Mutations in an antibody Fv directed at a YCII-related domain-containing protein

A tryptophan on a helix of the target marked the site, with methionines nearby and a glycine-rich loop alongside. The target was a YCII-related domain-containing protein from Actinomycetota, possibly a single domain of it. All structures and effects on binding were computed, and none was checked by experiment.

Target sequence: MSKFIYIYNGPATPMDQFTEEQSAEVTAAWGAWMGKVGTAMVDGGAPFGARAAVSDDGSAAAPSELQGYTIVEAADLDAAKALADGLPFMSEGKGRFTLEIFELIDMGM

Starting Fv: VH: EVQLLESGGGLVQPGGSLRLSCAASGFISGVLLQAWVRQAPGKGLEWVSLLFVLGSHPYYADSVKGRFTISRDNSKNTLFLQMNRLRVEDTAVYFCVRLSLLNSEKSVLWGRGTLVTVSS VL: DIQMTQSPSTLSASVGDRVTMTCRASQTVDNNLAWYQQKPGKAPKLLIYQASILKSGIPSRFSGSGSGTEFTLTISSLQPDDVATYYCQQMYGPPTFGLGTKVEIK

Co-folded model of the target and the binder:
């Protein structure tokens, strides 16, 4: 079992843009996904707030539009990808949202 | 260690408004959702509204849709519930709730509750 | 909405008794079910999540079982500190609570 970080990439979604039907569907999808993942979810993560970018040569840089993270356990990268099926962040289906998945190398010894 | 503290409850007439606030005493890692749960005197628990942290997707119980609005101020780590057109049946203790997952363990943090009384 | 039906509504037992209460969902909730304990004047406390996982710090006399639509909370040996109301709660859909089971000592 290895740990993997999910990095959520996509535009921020303002709270006041959802219909009541959309809110109920997304709420149910979050519940189902959390239940499916179960104890494989190591850290629910956090949304990202204020951001800045600093370049090593002092040039102007813009911070990325990453929105937050979650940490899961899975047997390998393919399993970590499969575990993300049904994740509501990815539900729009129009290419605006990307989940980046990275293995966290265990350095504890 | 981290505590949630509700405020803004009180006595209000039917048709009135109240705004509840919930402040956290410190940073809470791993939070998946923030919510308001109420309990009428001598009754069970009811989820009133919730907000998933990633996606900012508000949900409302049918009994409060169109009258209550959940919101948050990330800079002050504060959750709000705006309650409009209050009814006698909205009388309850309102709990602020945060569900988190950290170190593979589910944790649910509850505030102490704030009483809202709606009566003539 | 998924309706949660708890039974019995009130349960009286002696210290040391094995106590069992049930929670039934109107449709499957898989294992996305939690049990809470609430004492008068206090906020609820999470006992069990995912139907059967005991929250750290909760006495091992508490256990949960079931999946789908039928769930059970068991206290293997009732203690005076266990006098409380117990709620089940699903989060497979928009979250809902059962009406509670009040446990008393006789």
């Amino acid at each position: 079992m290895s740990k993997f970080i999910y990095i959520y990439n996509g535009p921020a979604t303002p709270m006041d843009q959802f219909t009541e039907e959309q809110s109920a569907e997304v709420t149910a999808a979050w519940g189902a996904w959390m239940g499916k993942v179960g104890t494989a979810m190591v850290d629910g993560g956090a949304p990202f707030g204020a951001r800045a970018a600093v370049s090593d040569d002092g040039s102007a840089a813009a911070p990325s539009e990453l929105q937050g993270y979650t940490i899961v356990e899975a047997a390998d990268l393919d399993a970590a990808k499969a575990l993300a099926d049904g994740l509501p962040f990815m539900s729009e289906g129009k290419g605006r949202f990307t989940l980046e998945i990275f293995e966290l190398i265990d350095m504890g010894m | 260690e981290v505590q949630l503290l509700e405020s803004g409850g009180g006595l209000v007439q039917p048709g009135g408004s109240l705004r509840l606030s919930c402040a956290a005493s410190g940073f809470i890692s791993g939070v998946l959702l923030q919510a308001w749960v109420r309990q009428a005197p001598g009754k069970g628990l009811e989820w009133v509204s919730l907000l998933f942290v990633l996606g900012s997707h508000p949900y409302y119980a049918d009994s409060v849709k169109g009258r209550f609005t959940i919101s948050r101020d990330n800079s002050k780590n504060t959750l709000f519930l705006q309650m409009n057109r209050l009814r006698v049946e909205d009388t309850a203790v309102y709990f602020c709730v945060r569900l988190s997952l950290l170190n593979s363990e589910k944790s649910v943090l509850w505030g102490r509750g704030t009483l809202v009384t709606v009566s003539s | 909405d998924i309706q949660m039906t708890q039974s019995p509504s009130t349960l009286s037992a002696s210290v040391g008794d094995r106590v069992t209460m049930t929670c039934r969902a109107s449709q499957t909730v898989d294992n996305n079910l939690a049990w809470y304990q609430q004492k008068p004047g206090k906020a609820p406390k999470l006992l069990i999540y995912q139907a059967s996982i005991l929250k750290s710090g909760i006495p091992s006399r508490f256990s949960g079982s079931g999946s789908g639509t039928e769930f059970t909370l068991t206290i293997s040996s009732l203690q005076p500190d266990d006098v409380a109301t117990y709620y089940c709660q699903q989060m497979y859909g928009p979250p809902t609570f059962g009406l509670g089971t009040k446990v008393e000592i006789k």

Numbering was sequential along each chain rather than by an antibody scheme. Antibody residues are marked heavy or light, and all others belong to the target.

In the starting model, heavy Phe52 and heavy Leu54 of CDR-H2 lay against that tryptophan, Trp30. CDR-H1 and CDR-H3 met the loop from Met41 to Gly45, while the light chain touched the helix between Thr27 and Ala32. Each round mutated the incumbent, the best design up to that point, and was judged against it.

Round 1. Mutating light proline 94 to leucine, in CDR-L3, left predicted binding about the same. The proline had rested on Thr27 and Ala28, and the leucine kept only Thr27. Heavy Leu99 gained contact with Met34, while heavy Ser56 left Met15 and heavy Pro58 lost its backbone hydrogen bond to Ser23. These shifts may have offset one another, and the starting design remained the incumbent.

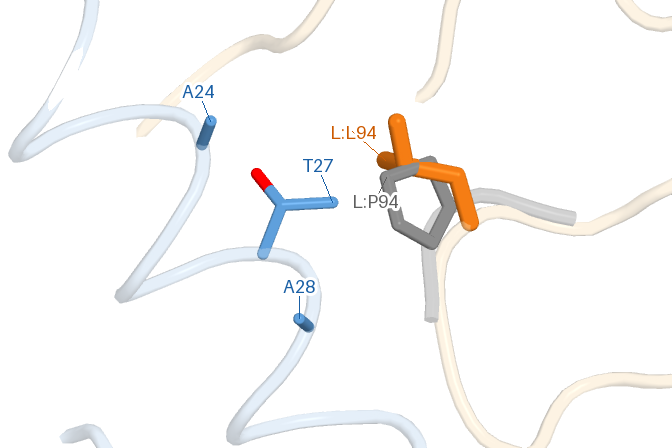
Light proline 94 to leucine near Ala24, Thr27 and Ala28, with the old side chain gray, the new one orange and target residues blue. Throughout, dashed lines are the polar contacts of just the one model drawn; the discussion ignores those that don't recur across predictions.

Round 2. Heavy histidine 57 to tyrosine, in CDR-H2, produced neither a predicted gain nor a loss. Both rings contacted Phe18, but the tyrosine exchanged Val26 for Thr19 and Ser23. A larger aromatic residue apparently fitted here without adding anything, and it was not kept.

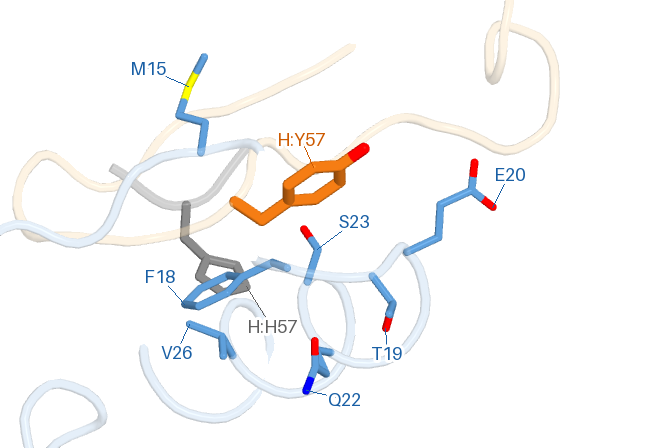
Heavy histidine 57 to tyrosine beside Phe18, Thr19, Ser23 and Val26.

Round 3. Light glycine 93 to alanine, in CDR-L3, underperformed by a wide margin in silico and was discarded. The glycine had only grazed Ala28, and the mutant could not be placed on the target with confidence. Glycine permits backbone angles that other residues resist, so the loop may have depended on its flexibility or its small size.

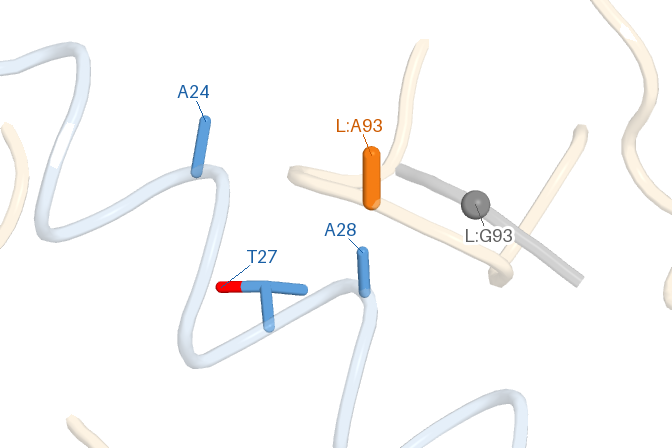
Light glycine 93 to alanine near Ala24, Thr27 and Ala28.

Round 4. With light tyrosine 92 mutated to valine, predicted binding was weaker, and the incumbent stood. This CDR-L3 tyrosine had brushed Ala28, Gly31 and Ala32, whereas the valine variant gave no reliable binding geometry. Such faint contacts hardly explained the loss, although a β-branched residue might have disturbed the shape of the loop.

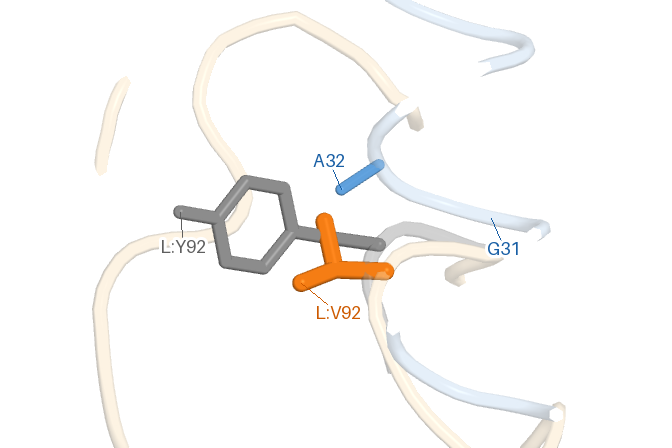
Light tyrosine 92 to valine beside Gly31 and Ala32.

Round 5. Heavy phenylalanine 52 to tyrosine, together with light proline 95 to threonine, was predicted to destabilize the complex. The tyrosine preserved the packing on Thr27, Trp30 and Met34, but the threonine lost the proline's marginal contact with Thr27. Light Tyr92 gained packing and a backbone hydrogen bond at Ala32, while heavy Leu51 and heavy Ser56 left Met15 and heavy His57 left Val26. Either a hydroxyl in nonpolar surroundings or a less rigid CDR-L3 could have been responsible. Neither mutation was kept.

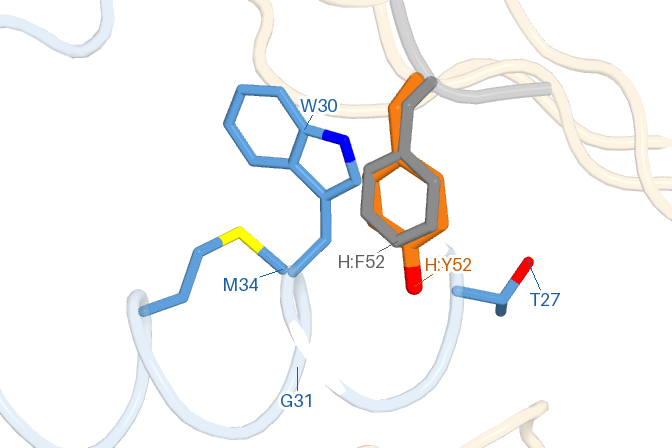
Heavy phenylalanine 52 to tyrosine against Thr27, Trp30 and Met34.

Round 6. Heavy leucine 32 to valine, in CDR-H1, performed on a par with the incumbent in silico. The shorter side chain still reached Met34 and Gly44 but no longer Met41, and heavy Leu54 lost contact with Trp30. A smaller aliphatic residue seemed sufficient for this nonpolar patch, but leucine stayed.

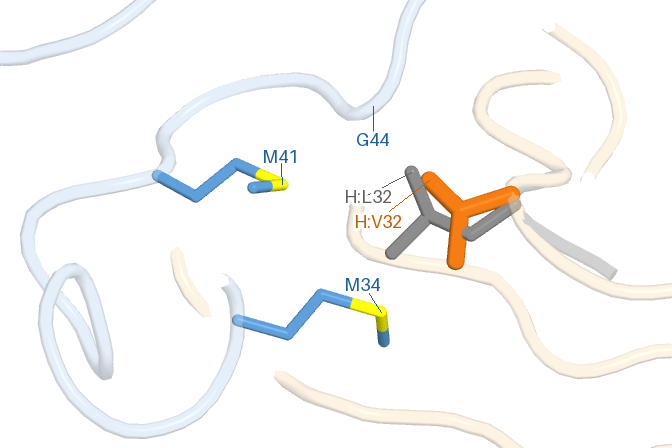
Heavy leucine 32 to valine among Met34, Met41 and Gly44.

Round 7. Heavy leucine 32 to glutamate brought a large predicted loss and was rejected. Where leucine had nestled among Met34, Met41 and Gly44, glutamate yielded no trustworthy model of the complex. Since valine had been tolerated, the likely cause was the cost of burying a carboxylate with no positive partner.

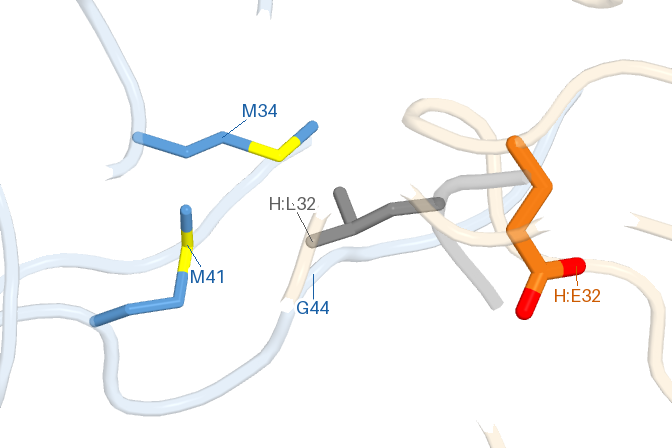
Heavy leucine 32 to glutamate, shown with Met34, Met41 and Gly44.

Round 8. The mutation of heavy serine 104 to aspartate, in CDR-H3, underperformed in silico. The serine had formed a backbone-to-backbone hydrogen bond with Val42, whereas the aspartate merely lay against that residue and brought its negative charge close to Glu73. Heavy Ser56 also left Met15. Repulsion and the missing bond plausibly both contributed, and the mutation was dropped.

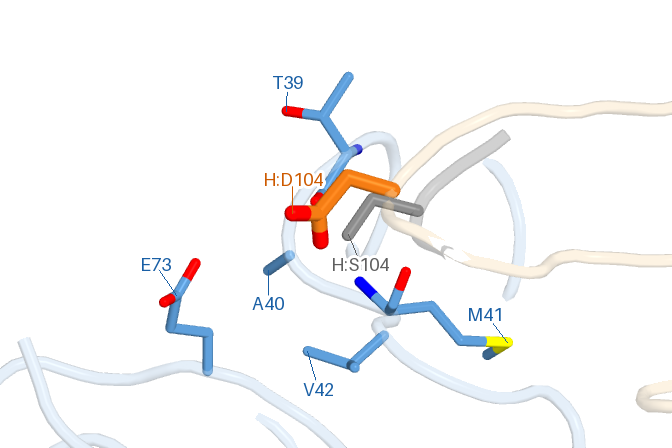
Heavy serine 104 to aspartate near Met41, Val42 and Glu73.

Round 9. Heavy leucine 101 to tryptophan, in CDR-H3, was predicted to stabilize the complex greatly. It retained the leucine's contact with Met41 and the backbone hydrogen bond with Gly44, and extended to Gly38 and Thr39. Glycine leaves the main chain exposed, and the broad indole probably covered surface that leucine could not reach. This design became the incumbent.

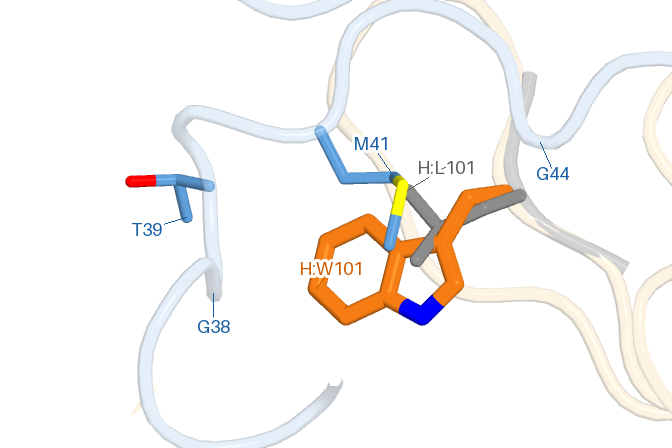
Heavy leucine 101 to tryptophan beside Gly38, Thr39, Met41 and Gly44.

Round 10. When heavy leucine 32 to tyrosine was combined with heavy serine 56 to glutamine, predicted binding was much weaker. The tyrosine held Met34 but lost Met41 and Gly44, while the glutamine, in CDR-H2, touched Met15 as the serine had. The contacts suggested that a bulky ring fitted poorly where leucine and valine had sat, though neither mutation was tested alone. Both were set aside.

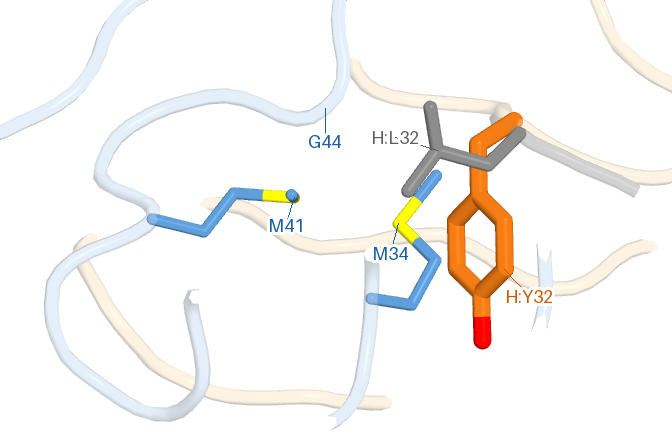
Heavy leucine 32 to tyrosine near Met34, Met41 and Gly44.

Round 11. Heavy leucine 102 to asparagine made no appreciable difference to predicted binding. The leucine, in CDR-H3, had leaned on Asp43, and the asparagine only skimmed Val42 and Asp43. A nonpolar side chain against a charged residue had probably contributed little to begin with. The incumbent was unchanged.

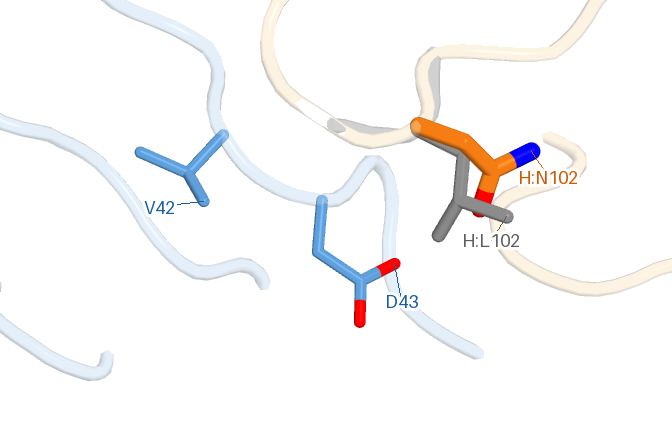
Heavy leucine 102 to asparagine next to Val42 and Asp43.

Round 12. Heavy serine 29 to tyrosine and heavy serine 56 to tyrosine together matched the incumbent in silico. The first, in CDR-H1, gave up a faint contact with Gly45 and found no lasting replacement. The second met Met15, just as serine had. The added aromatic bulk apparently engaged no new target residues, and the pair was not adopted.

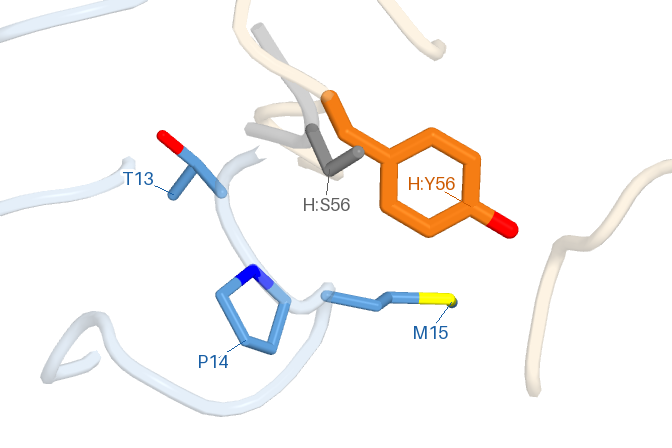
Heavy serine 56 to tyrosine near Thr13, Pro14 and Met15.

Round 13. A predicted loss followed heavy tyrosine 59 to methionine, in CDR-H2. The ring had spanned Ala24 and Thr27, but methionine reached only Thr27. Light Met91 picked up contact with Met34, while heavy Leu51 and heavy Pro58 left Met15 and the latter lost its hydrogen bond to Ser23. A flat ring may have both covered the helix and braced its own loop, and tyrosine was retained.

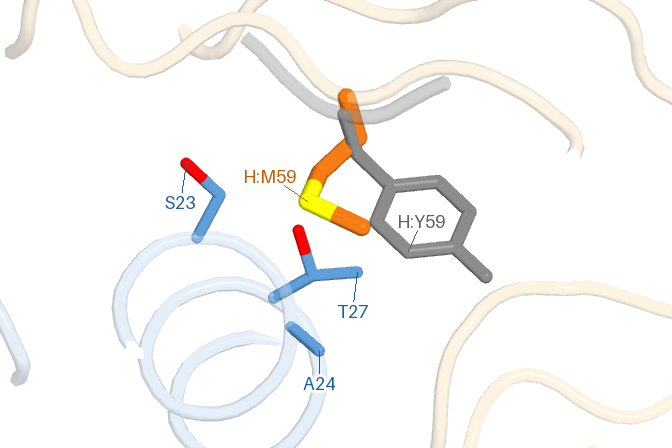
Heavy tyrosine 59 to methionine along Ser23, Ala24 and Thr27.

Round 14. Heavy leucine 51 to tyrosine with light asparagine 32 to tryptophan underperformed severely in silico. The tyrosine, in CDR-H2, kept contact with Met15. In CDR-L1, the tryptophan traded a hydrogen bond to the Gly31 backbone for one to Gly35, and lay on Ala32 and Gly35. Light Gln50 gained Gly38 and light Met91 gained Gly31, but heavy His57 lost Val26, heavy Trp101 lost Thr39 and heavy Leu102 lost Asp43. The extra bulk may have shifted the Fv at the heavy chain's expense, although neither mutation could be singled out. The pair was discarded.

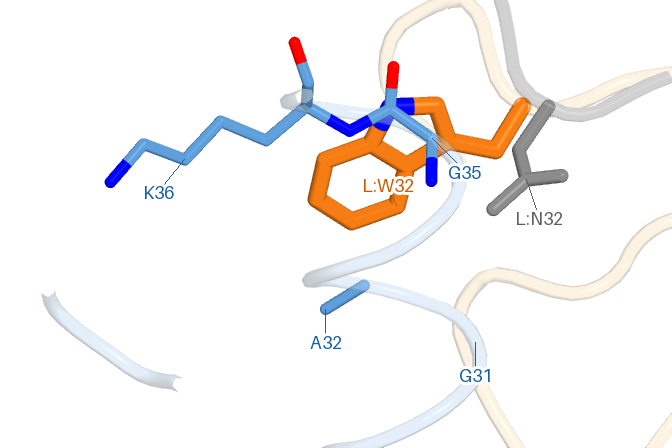
Light asparagine 32 to tryptophan beside Gly31, Ala32 and Gly35.

Round 15. Heavy phenylalanine 52 to histidine plus heavy tyrosine 59 to asparagine was predicted to destabilize the complex substantially. The histidine kept Thr27 and Trp30 but lost Met34. The asparagine touched and hydrogen-bonded to Thr27 but lost Ala24, and heavy Leu51 left Met15. Smaller, more polar residues seemingly covered the helix too poorly for the new bond to compensate. Their separate effects were unresolved, and neither was carried forward.

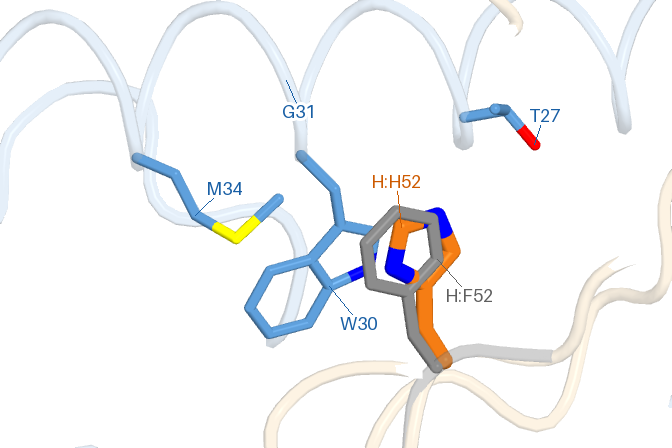
Heavy phenylalanine 52 to histidine against Thr27, Trp30 and Met34.

Round 16. Heavy proline 58 to isoleucine with light proline 94 to leucine outperformed the incumbent in silico. The isoleucine, in CDR-H2, gave up Met15 and the backbone hydrogen bond to Ser23, which it now scarcely touched. The leucine covered Ala24 and Thr27 in place of Thr27 and Ala28. Heavy His57 gained a hydrogen bond to Trp30, and light Met91 gained contact with Gly31. Removing the proline may have let CDR-H2 resettle toward Trp30. The leucine alone had been neutral in round 1, but in an earlier background, so the credit went to the pair, which entered the incumbent.

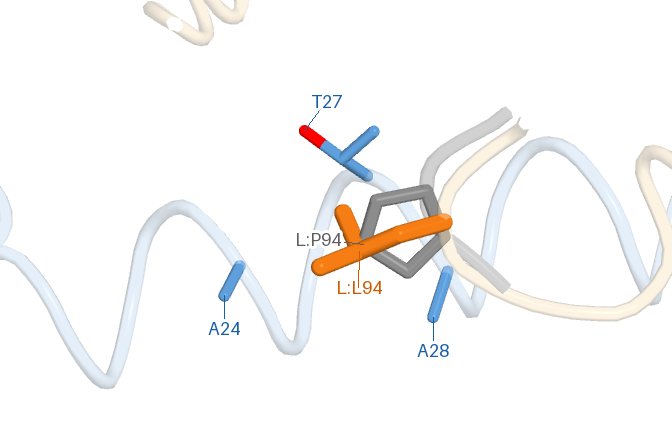
Light proline 94 to leucine along Ala24, Thr27 and Ala28.

Round 17. Predicted binding held steady with heavy leucine 54 to methionine, in CDR-H2. The methionine retained Tyr8 and Trp30 and added Ala46 and Pro47. The added contacts brought no evident benefit, perhaps because ordering a more flexible side chain carried its own cost. Leucine remained.

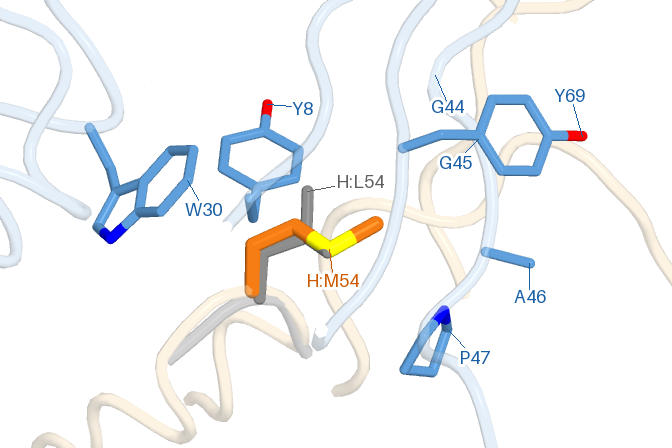
Heavy leucine 54 to methionine among Tyr8, Trp30, Ala46 and Pro47.

Round 18. Heavy serine 104 to glycine gave a predicted gain and joined the incumbent. Its backbone hydrogen bond moved from Val42 to Met41, while heavy Gly30 lost its backbone bond with Gly45 and heavy Trp101 lost Thr39. The contacts alone did not account for the gain. Glycine may have let CDR-H3 pair with the target loop under less strain, without the charge that aspartate had introduced.

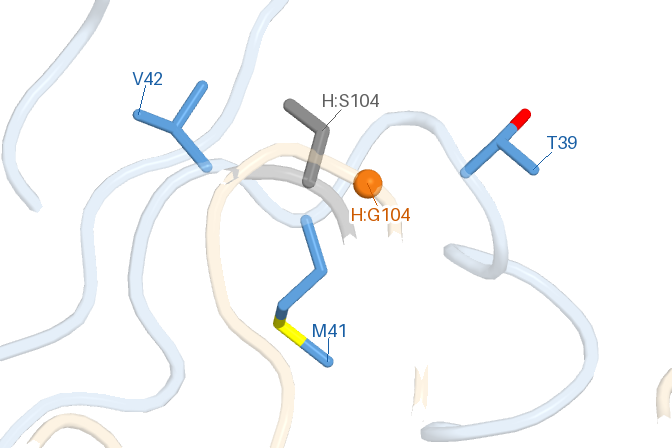
Heavy serine 104 to glycine near Thr39, Met41 and Val42.

The best design overall carried heavy leucine 101 to tryptophan, heavy proline 58 to isoleucine, heavy serine 104 to glycine and light proline 94 to leucine. It far outperformed the starting Fv in silico, and its interface was modeled with confidence.

Final Fv: VH: EVQLLESGGGLVQPGGSLRLSCAASGFISGVLLQAWVRQAPGKGLEWVSLLFVLGSHIYYADSVKGRFTISRDNSKNTLFLQMNRLRVEDTAVYFCVRLSWLNGEKSVLWGRGTLVTVSS VL: DIQMTQSPSTLSASVGDRVTMTCRASQTVDNNLAWYQQKPGKAPKLLIYQASILKSGIPSRFSGSGSGTEFTLTISSLQPDDVATYYCQQMYGLPTFGLGTKVEIK

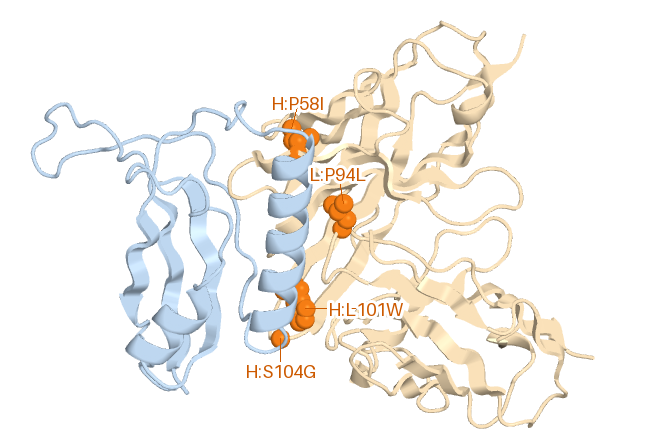
The whole final complex, with the target pale blue, the antibody pale orange and side chains that differ from the start as orange spheres.

Against this target, the predictions favored nonpolar coverage of the Trp30 helix combined with main-chain pairing along the Met41 to Gly44 loop. On the helix, the preferred arrangement had phenylalanine at heavy 52 over Thr27 and Trp30, tyrosine at heavy 59 over Ala24 and Thr27, leucine or methionine at heavy 54, and histidine at heavy 57 bonded to Trp30. Isoleucine at heavy 58 and leucine at light 94 were favored as a pair. At the loop, the models preferred a broad tryptophan at heavy 101, a compact aliphatic residue at heavy 32 and glycine at heavy 104, with the backbones of heavy 101, 103 and 104 hydrogen-bonded to the target.

The predictions argued against acidic residues at heavy 32 or 104, against giving up the ring at heavy 59, and against alanine for light Gly93 or valine for light Tyr92, however slight their contacts. Added bulk at heavy 32, heavy 51 or light 32, and more polar rings at heavy 52, appeared only in unfavorable pairs and so warranted a more tentative caution.